The target is a DUF2935 domain-containing protein from Bacillota, and the sequence used here may be just one domain of it.

Target sequence: MLFVYGDKMPLRILDEADFWKQQEAEHTVVIRQLVHNLEPRFVRALQVWEQMLERTRAAVRRMIELFVWTDPRAAAVFHGELLHLIDHCLRESRAFIHLLDQLGVESPAMYSNPTVMVVLNHIRRESEYFIGVAQAILAGHRRYTVQGAAAG

Its site is a helical surface that mixes aromatic and aliphatic side chains with charged ones. The starting binder, a 67-residue minibinder, meets it mainly through helices 3 and 4 and the N-terminus.

Starting binder: MSLSPRVLKKLLKESGAKTPEEFEEAWYRYAREVDPDGLARFRLALYAAGDEEERREFWEAMFELYR

Structure prediction before any mutation:
């Protein structure tokens, strides 16, 4: 399936980022709503993270708009911005996973509740899945481009 | 679409789900209709993340926490 996108990698990876950034932002709300007596410092951290993730998603959606409305030749000028944005998305997801790990270790409201921990572990795996898929798309595109160039 | 608290609370009430399995089925039915591409991504993430037992535990936890 990766090669179905071929030279349309920008839209493929942006579609993934759009979906998963929305999911990560929703996960901050899920945790705050489901964890009874969550410590105020973690409530505030999750609120800040919700805003950050929503802003990242908005940037992703703006980039999708640029690639949809711009002819392919002109769109090439945005390739550097695309790669920078995707790199930001991945670093942000890794930092979000770190926050989730901190919750599981440092929040008594979290670690004293096995039911909540099941949800936390699932949420963590979803962010890991996004990172893996995005990296695979980037690696597949690089191989596709290198093979085409080397044919000369 | 996947774990939205607004959607899940509404689905639980409107479906009348009495078990985690009924809740999961209601969610899949909703997701298939409104966002089949998102459902496909969620299913790949869920299956890559764990086995059938972990999936069952997840929906048991969601049902307990949202009811």
């Amino acid at each position: 399936m990766l090669f179905v996108y071929g030279d349309k990698m920008p839209l493929r990876i942006l579609d993934e980022a759009d979906f998963w950034k929305q999911q990560e932002a929703e996960h901050t709300v899920v945790i705050r709503q489901l964890v009874h007596n969550l410590e105020p410092r973690f409530v505030r951290a999750l609120q800040v993270w919700e805003q950050m993730l929503e802003r990242t998603r908005a940037a992703v959606r703006r980039m999708i708009e640029l690639f949809v409305w711009t002819d392919p030749r002109a769109a090439a000028v945005f390739h550097g911005e695309l790669l920078h944005l995707i790199d930001h998305c991945l670093r942000e997801s890794r930092a979000f996973i770190h926050l989730l790990d901190q919750l599981g270790v440092e929040s008594p409201a979290m670690y004293s509740n096995p039911t909540v921990m099941v949800v936390l572990n699932h949420i963590r795996r979803e962010s890991e899945y996004f990172i893996g898929v995005a990296q695979a798309i980037l690696a597949g595109h690089r191989r596709y481009t290198v093979q085409g160039a080397a044919a000369g | 679409m996947s774990l939205s608290p607004r959607v899940l609370k509404k689905l639980l009430k409107e479906s009348g789900a009495k078990t985690p399995e009924e809740f999961e089925e209601a969610w899949y039915r909703y997701a298939r209709e409104v966002d089949p591409d998102g459902l496909a991504r969620f299913r790949l993430a869920l299956y890559a993340a764990g086995d059938e037992e972990e999936r069952r535990e997840f929906w048991e936890a969601m049902f307990e926490l949202y009811r």

All structures and binding outcomes here come from computation, not experiment. Each variant is built on and compared with the baseline, the best design so far. Mutations are always in the binder, and target residues are marked as such.

Q: What happens with S2->D, K9->A and M62->A together? Loop residue S2 grazes target E26, K9 in helix 1 has no steady contact, and M62 in helix 4 rests on target V119.

A: This variant is predicted to bind far worse, and it has no reliable pose. Losing methionine's hydrophobic bulk or placing an acid near target E26 could be responsible, but the effects cannot be separated.

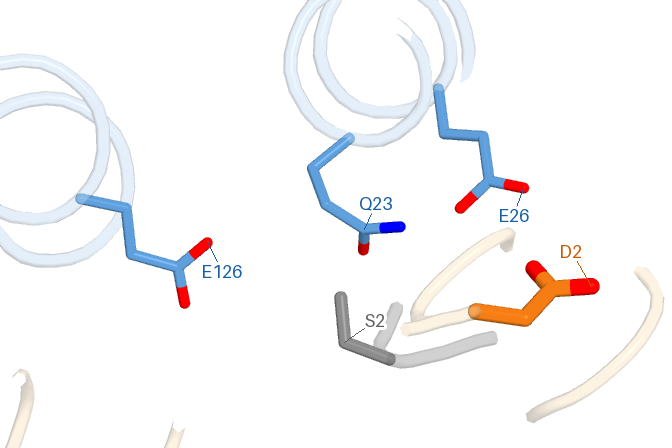
S2->D laid onto the baseline pose near target Q23, E26 and E126, with the old side chain gray, the new one orange and target residues blue. Each close-up shows one of several predicted models, with close polar atoms joined by dashes; the text goes by what most predictions agree on, which may be fewer bonds.

Q: How do L44->V and E57->F fare? L44 in helix 3 brushes target Y129, and E57 in helix 4 brushes target V118.

A: A far weaker binder is expected, with its placement uncertain. Valine suits helices less well than leucine, and phenylalanine replaces a charge with a bulky ring. Either might matter.

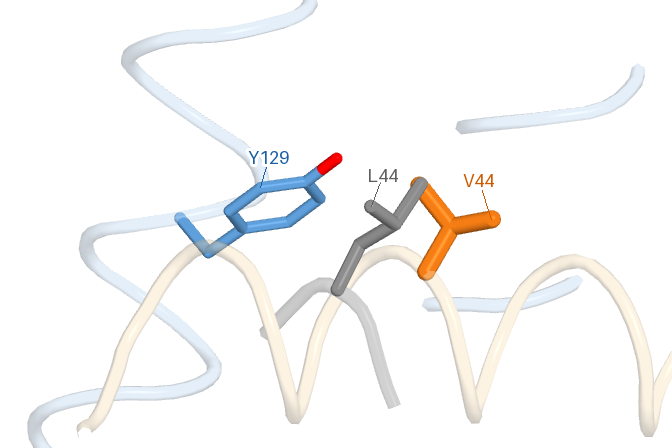
L44->V beside target Y129.

Q: What about F42->V with L44->F, both in helix 3? F42 lies against target H122 and E126, while L44 only skims target Y129.

A: Predicted binding is much worse, and no dependable pose emerges. The pair may remove a useful ring at one position and crowd another.

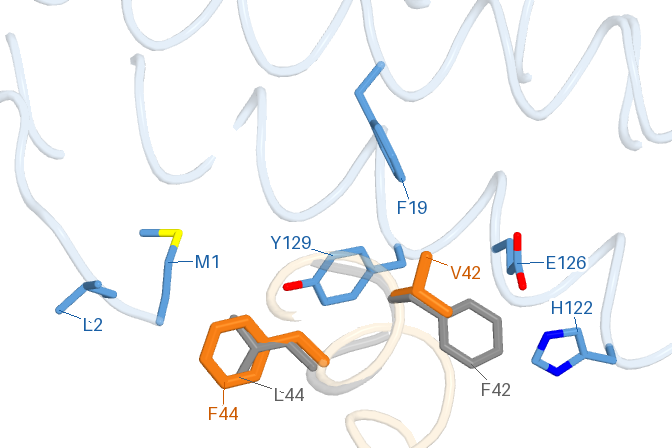
F42->V and L44->F with target M1, L2, F19, H122, E126 and Y129.

Q: What does E57->I do alone, where the glutamate makes marginal contact with target V118?

A: It is predicted to bind worse. The pose is too uncertain to read contacts from, but a nearby target valine evidently does not guarantee a gain from a hydrophobic side chain.

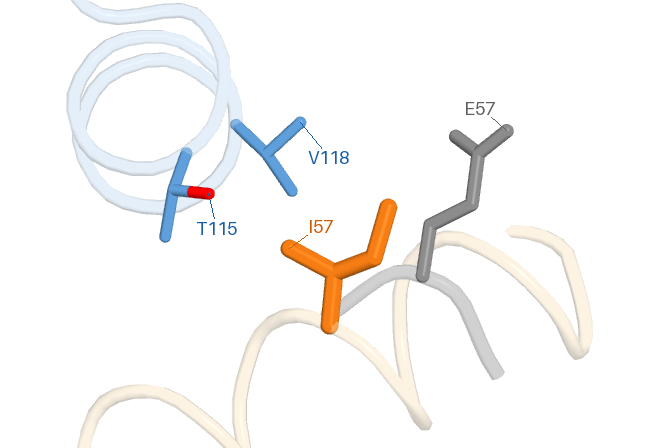
E57->I near target T115 and V118.

Q: And E57->M, which puts a flexible, unbranched chain at that same edge by target V118?

A: This too is expected to be a weaker binder, again without a trustworthy pose. Since isoleucine and methionine both lose ground, the cost may lie in giving up glutamate's charge or polarity more than in side-chain shape.

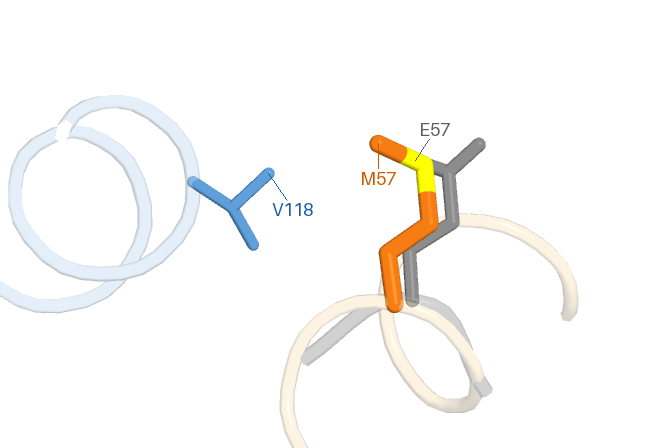
E57->M next to target V118.

Q: What follows from L44->A, which shortens the helix 3 leucine that brushes target Y129?

A: The variant is predicted to bind far better and becomes the baseline. A44 still only brushes target Y129. Elsewhere, binder S2 gains a hydrogen bond to target E26, and the backbone of binder A49 loses one to target R125. The local contacts do not explain the gain, though a small, helix-friendly residue may let helix 3 settle better.

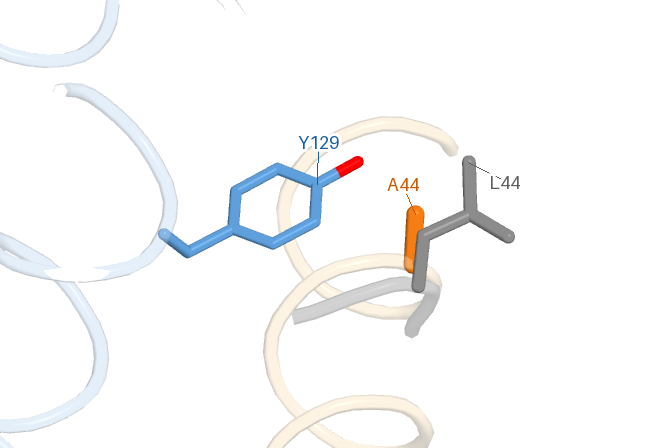
L44->A beside target Y129.

Q: With A44 in place, how does F42->V combine with L65->I? F42 now leans on target H122, and L65 in helix 4 nestles among target L34, T115 and V116.

A: The pair is expected to bind far worse. V42 meets target F19 in place of H122, and I65 keeps target L34 and T115 but loses V116. Both new side chains branch close to the backbone, which may cost reach and helix stability.

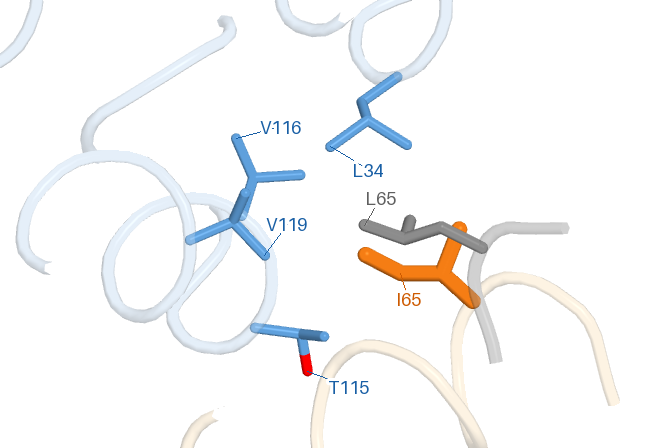
L65->I among target L34, T115, V116 and V119.

Q: What is the effect of S4->A, E54->S and Y66->W? Loop residue S4 grazes target E26. In helix 4, E54 forms a salt bridge with target R125, and Y66 rests on target L34.

A: A much weaker binder is predicted. A4 skims target Q23 and H27, S54 skims target T115, and W66 finds no steady partner. Binder R41 also loses its contact with target D15. The missing salt bridge is a plausible cause, though this variant does not isolate it.

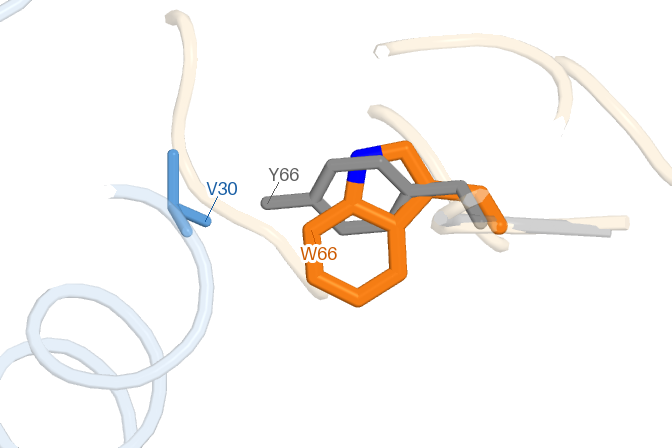
Y66->W near target V30, with the old binder laid onto the new pose.

Q: What happens when D35->V changes a loop residue that lightly touches target F19?

A: The variant is predicted to bind far worse. V35 does settle against target F19, and binder F58 picks up target V119, but the pose shifts. Binder S2, R41 and A45 lose their contacts with target E26, D15 and Y129, respectively. The new hydrophobic contact seems to come at the expense of the wider fit.

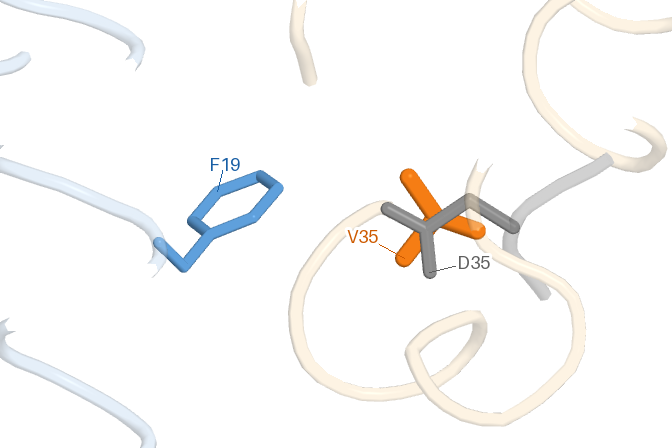
D35->V beside target F19.

Q: How about F58->N, at the helix 4 ring that lies against target H122?

A: Expect a far weaker binder, with no well-defined pose. A small polar amide probably cannot replace the broad surface that phenylalanine offers the histidine.

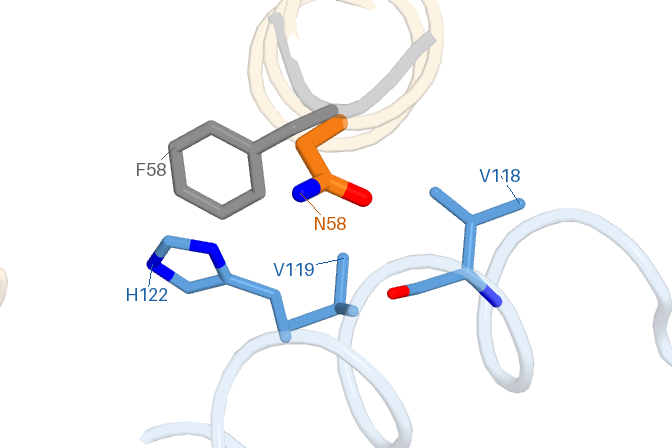
F58->N laid onto the baseline pose, with target V118, V119 and H122.

Q: What do E14->D, W27->F and L65->A do together? E14 in helix 1 and W27 in helix 2 have no steady target contact, while L65 sits among target L34, T115 and V116.

A: They are predicted to make binding much worse, and the placement becomes unreliable. Alanine likely leaves that largely hydrophobic patch uncovered, although the other mutations could disturb the binder's own fold.

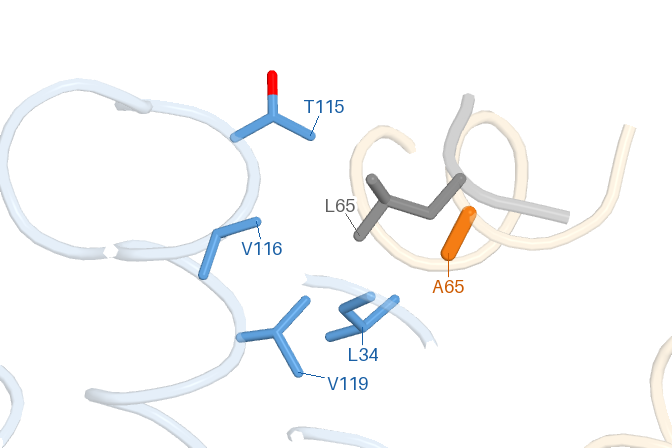
L65->A laid onto the baseline pose, with target L34, T115, V116 and V119.

Q: What comes of S4->R, L46->M and G50->S? S4 brushes target E26, L46 in helix 3 brushes target H122, and loop residue G50 has no steady partner.

A: This variant is expected to be a stronger binder, and all three mutations join the baseline. R4 lies against target E26 and forms a salt bridge with it, M46 presses on target H122, and S50 hydrogen-bonds to target R125. Binder P5 loses its contact with target V30. Each new side chain suits its partner, so the credit cannot go to any one.

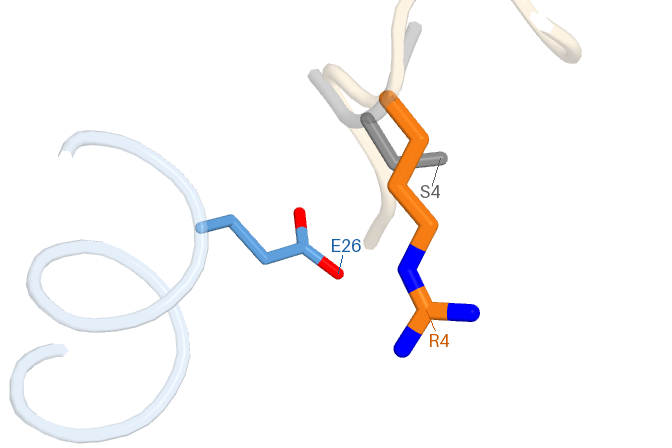
S4->R beside target E26.

Q: How does the binder respond to E57->K and M62->Q in helix 4? E57 skims target V118, and M62 rests on target V119.

A: It is predicted to bind far worse, and its pose is uncertain. Lysine reverses the charge at 57, and glutamine brings a polar group to a hydrophobic contact. Both suspicions fit the earlier variants, but neither is isolated here.

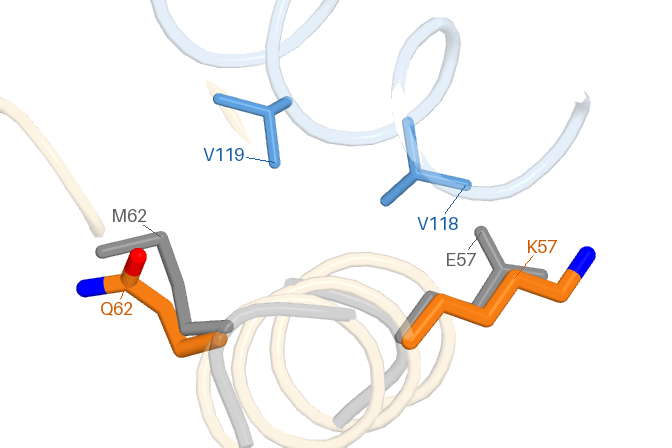
M62->Q and E57->K laid onto the baseline pose, with target V118 and V119.

Q: What about L3->D with M46->P? Loop residue L3 lightly touches target E26, H27 and V30, and M46 presses on target H122.

A: The expected result is a far weaker binder that lacks a reliable pose. Proline may break helix 3, and aspartate may be repelled by target E26.

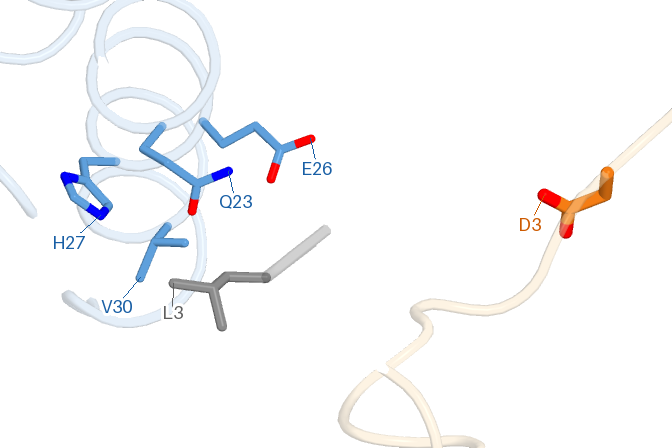
L3->D laid onto the baseline pose, with target Q23, E26, H27 and V30.

Q: What do K18->E and Y66->V bring? K18 is in a loop with no steady target contact, and Y66 rests on target L34.

A: The variant is predicted to bind better and becomes the baseline. E18 remains without a partner, and V66 only grazes target L34, which binder M62 now reaches. Binder E64 loses a hydrogen bond to target T115. The smaller residue at 66 may make room for M62, though the charge reversal at 18 could also contribute.

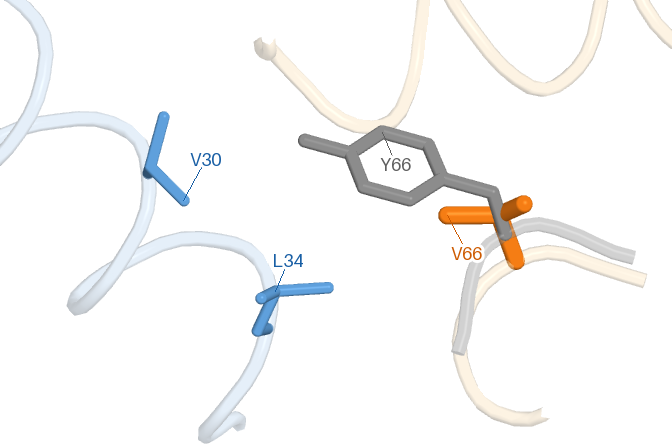
Y66->V near target V30 and L34.

Q: What does M1->F do at the binder's N-terminus, where methionine lies against target F19?

A: Predicted binding is about the same, so the baseline keeps M1. F1 also lies against target F19, suggesting that either hydrophobic side chain serves.

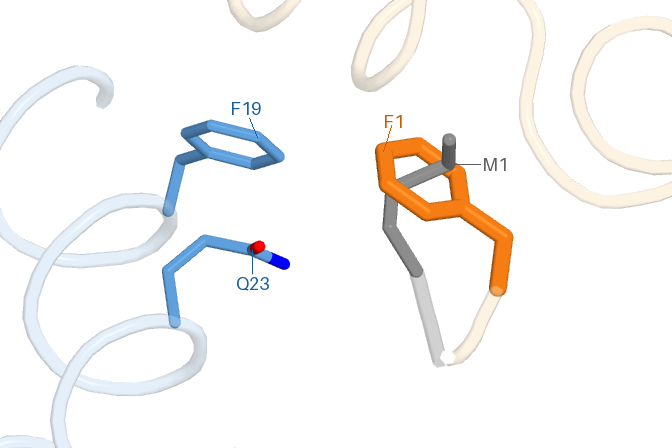
M1->F near target F19 and Q23.

Q: How do F23->L in helix 2 and D37->P in helix 3 fare, when neither original residue steadily touches the target?

A: The variant is expected to bind about as well as the baseline and is not adopted. Neither new residue gains a steady contact. Proline is probably tolerated because position 37 lies near the start of its helix.

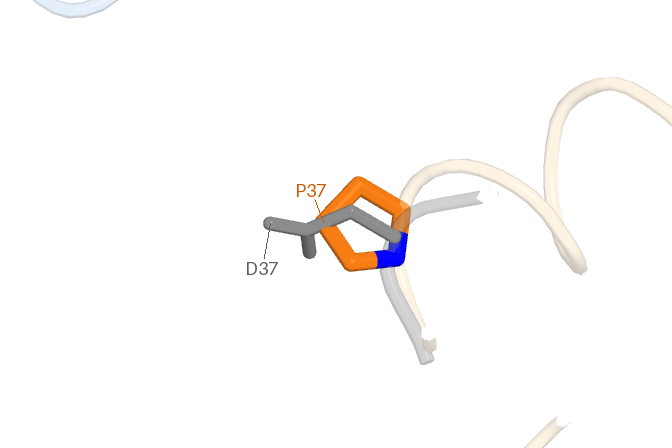
D37->P, with no target residue close enough to be drawn.

The best design overall carries S4->R, K18->E, L44->A, L46->M, G50->S and Y66->V. It is predicted to bind far better than the starting binder, with a confidently modelled interface.

Final binder: MSLRPRVLKKLLKESGAETPEEFEEAWYRYAREVDPDGLARFRAAMYAASDEEERREFWEAMFELVR

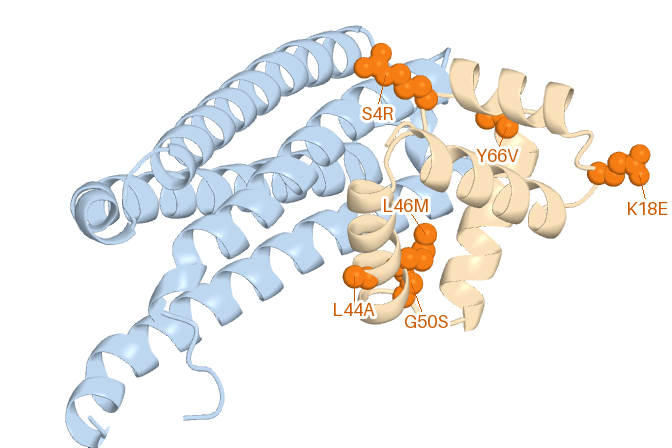
The whole final complex, with the target pale blue, the binder pale orange and the side chains that differ from the start as orange spheres.

For this target, the predictions favor hydrophobic side chains along the middle of the interface. Binder F58 and M46 cover target H122, A61 meets target V118, and M62 and L65 share the patch formed by target L34, T115, V116 and V119. Small residues suit the area around target W20 and Y129, where binder A45 and A48 sit close and alanine at 44 gives the largest predicted gain. Target F19 accepts methionine or phenylalanine at binder position 1, and binder P5 rests on target Q33 and L34.

Around these contacts, the favored design matches the target's charges. Binder R41 pairs with target D15 and E16, R4 with target E26, and E54 with target R125, helped by a hydrogen bond from S50.

The predictions argue against a small polar residue at binder position 58, and against hydrophobic replacements for D35 or E57 despite their hydrophobic target neighbors. With less certainty, since these mutations come in combinations, they also disfavor replacing F42, E54, M62 or L65, adding bulk at 44 or 66, placing acids near target E26, and putting proline at 46.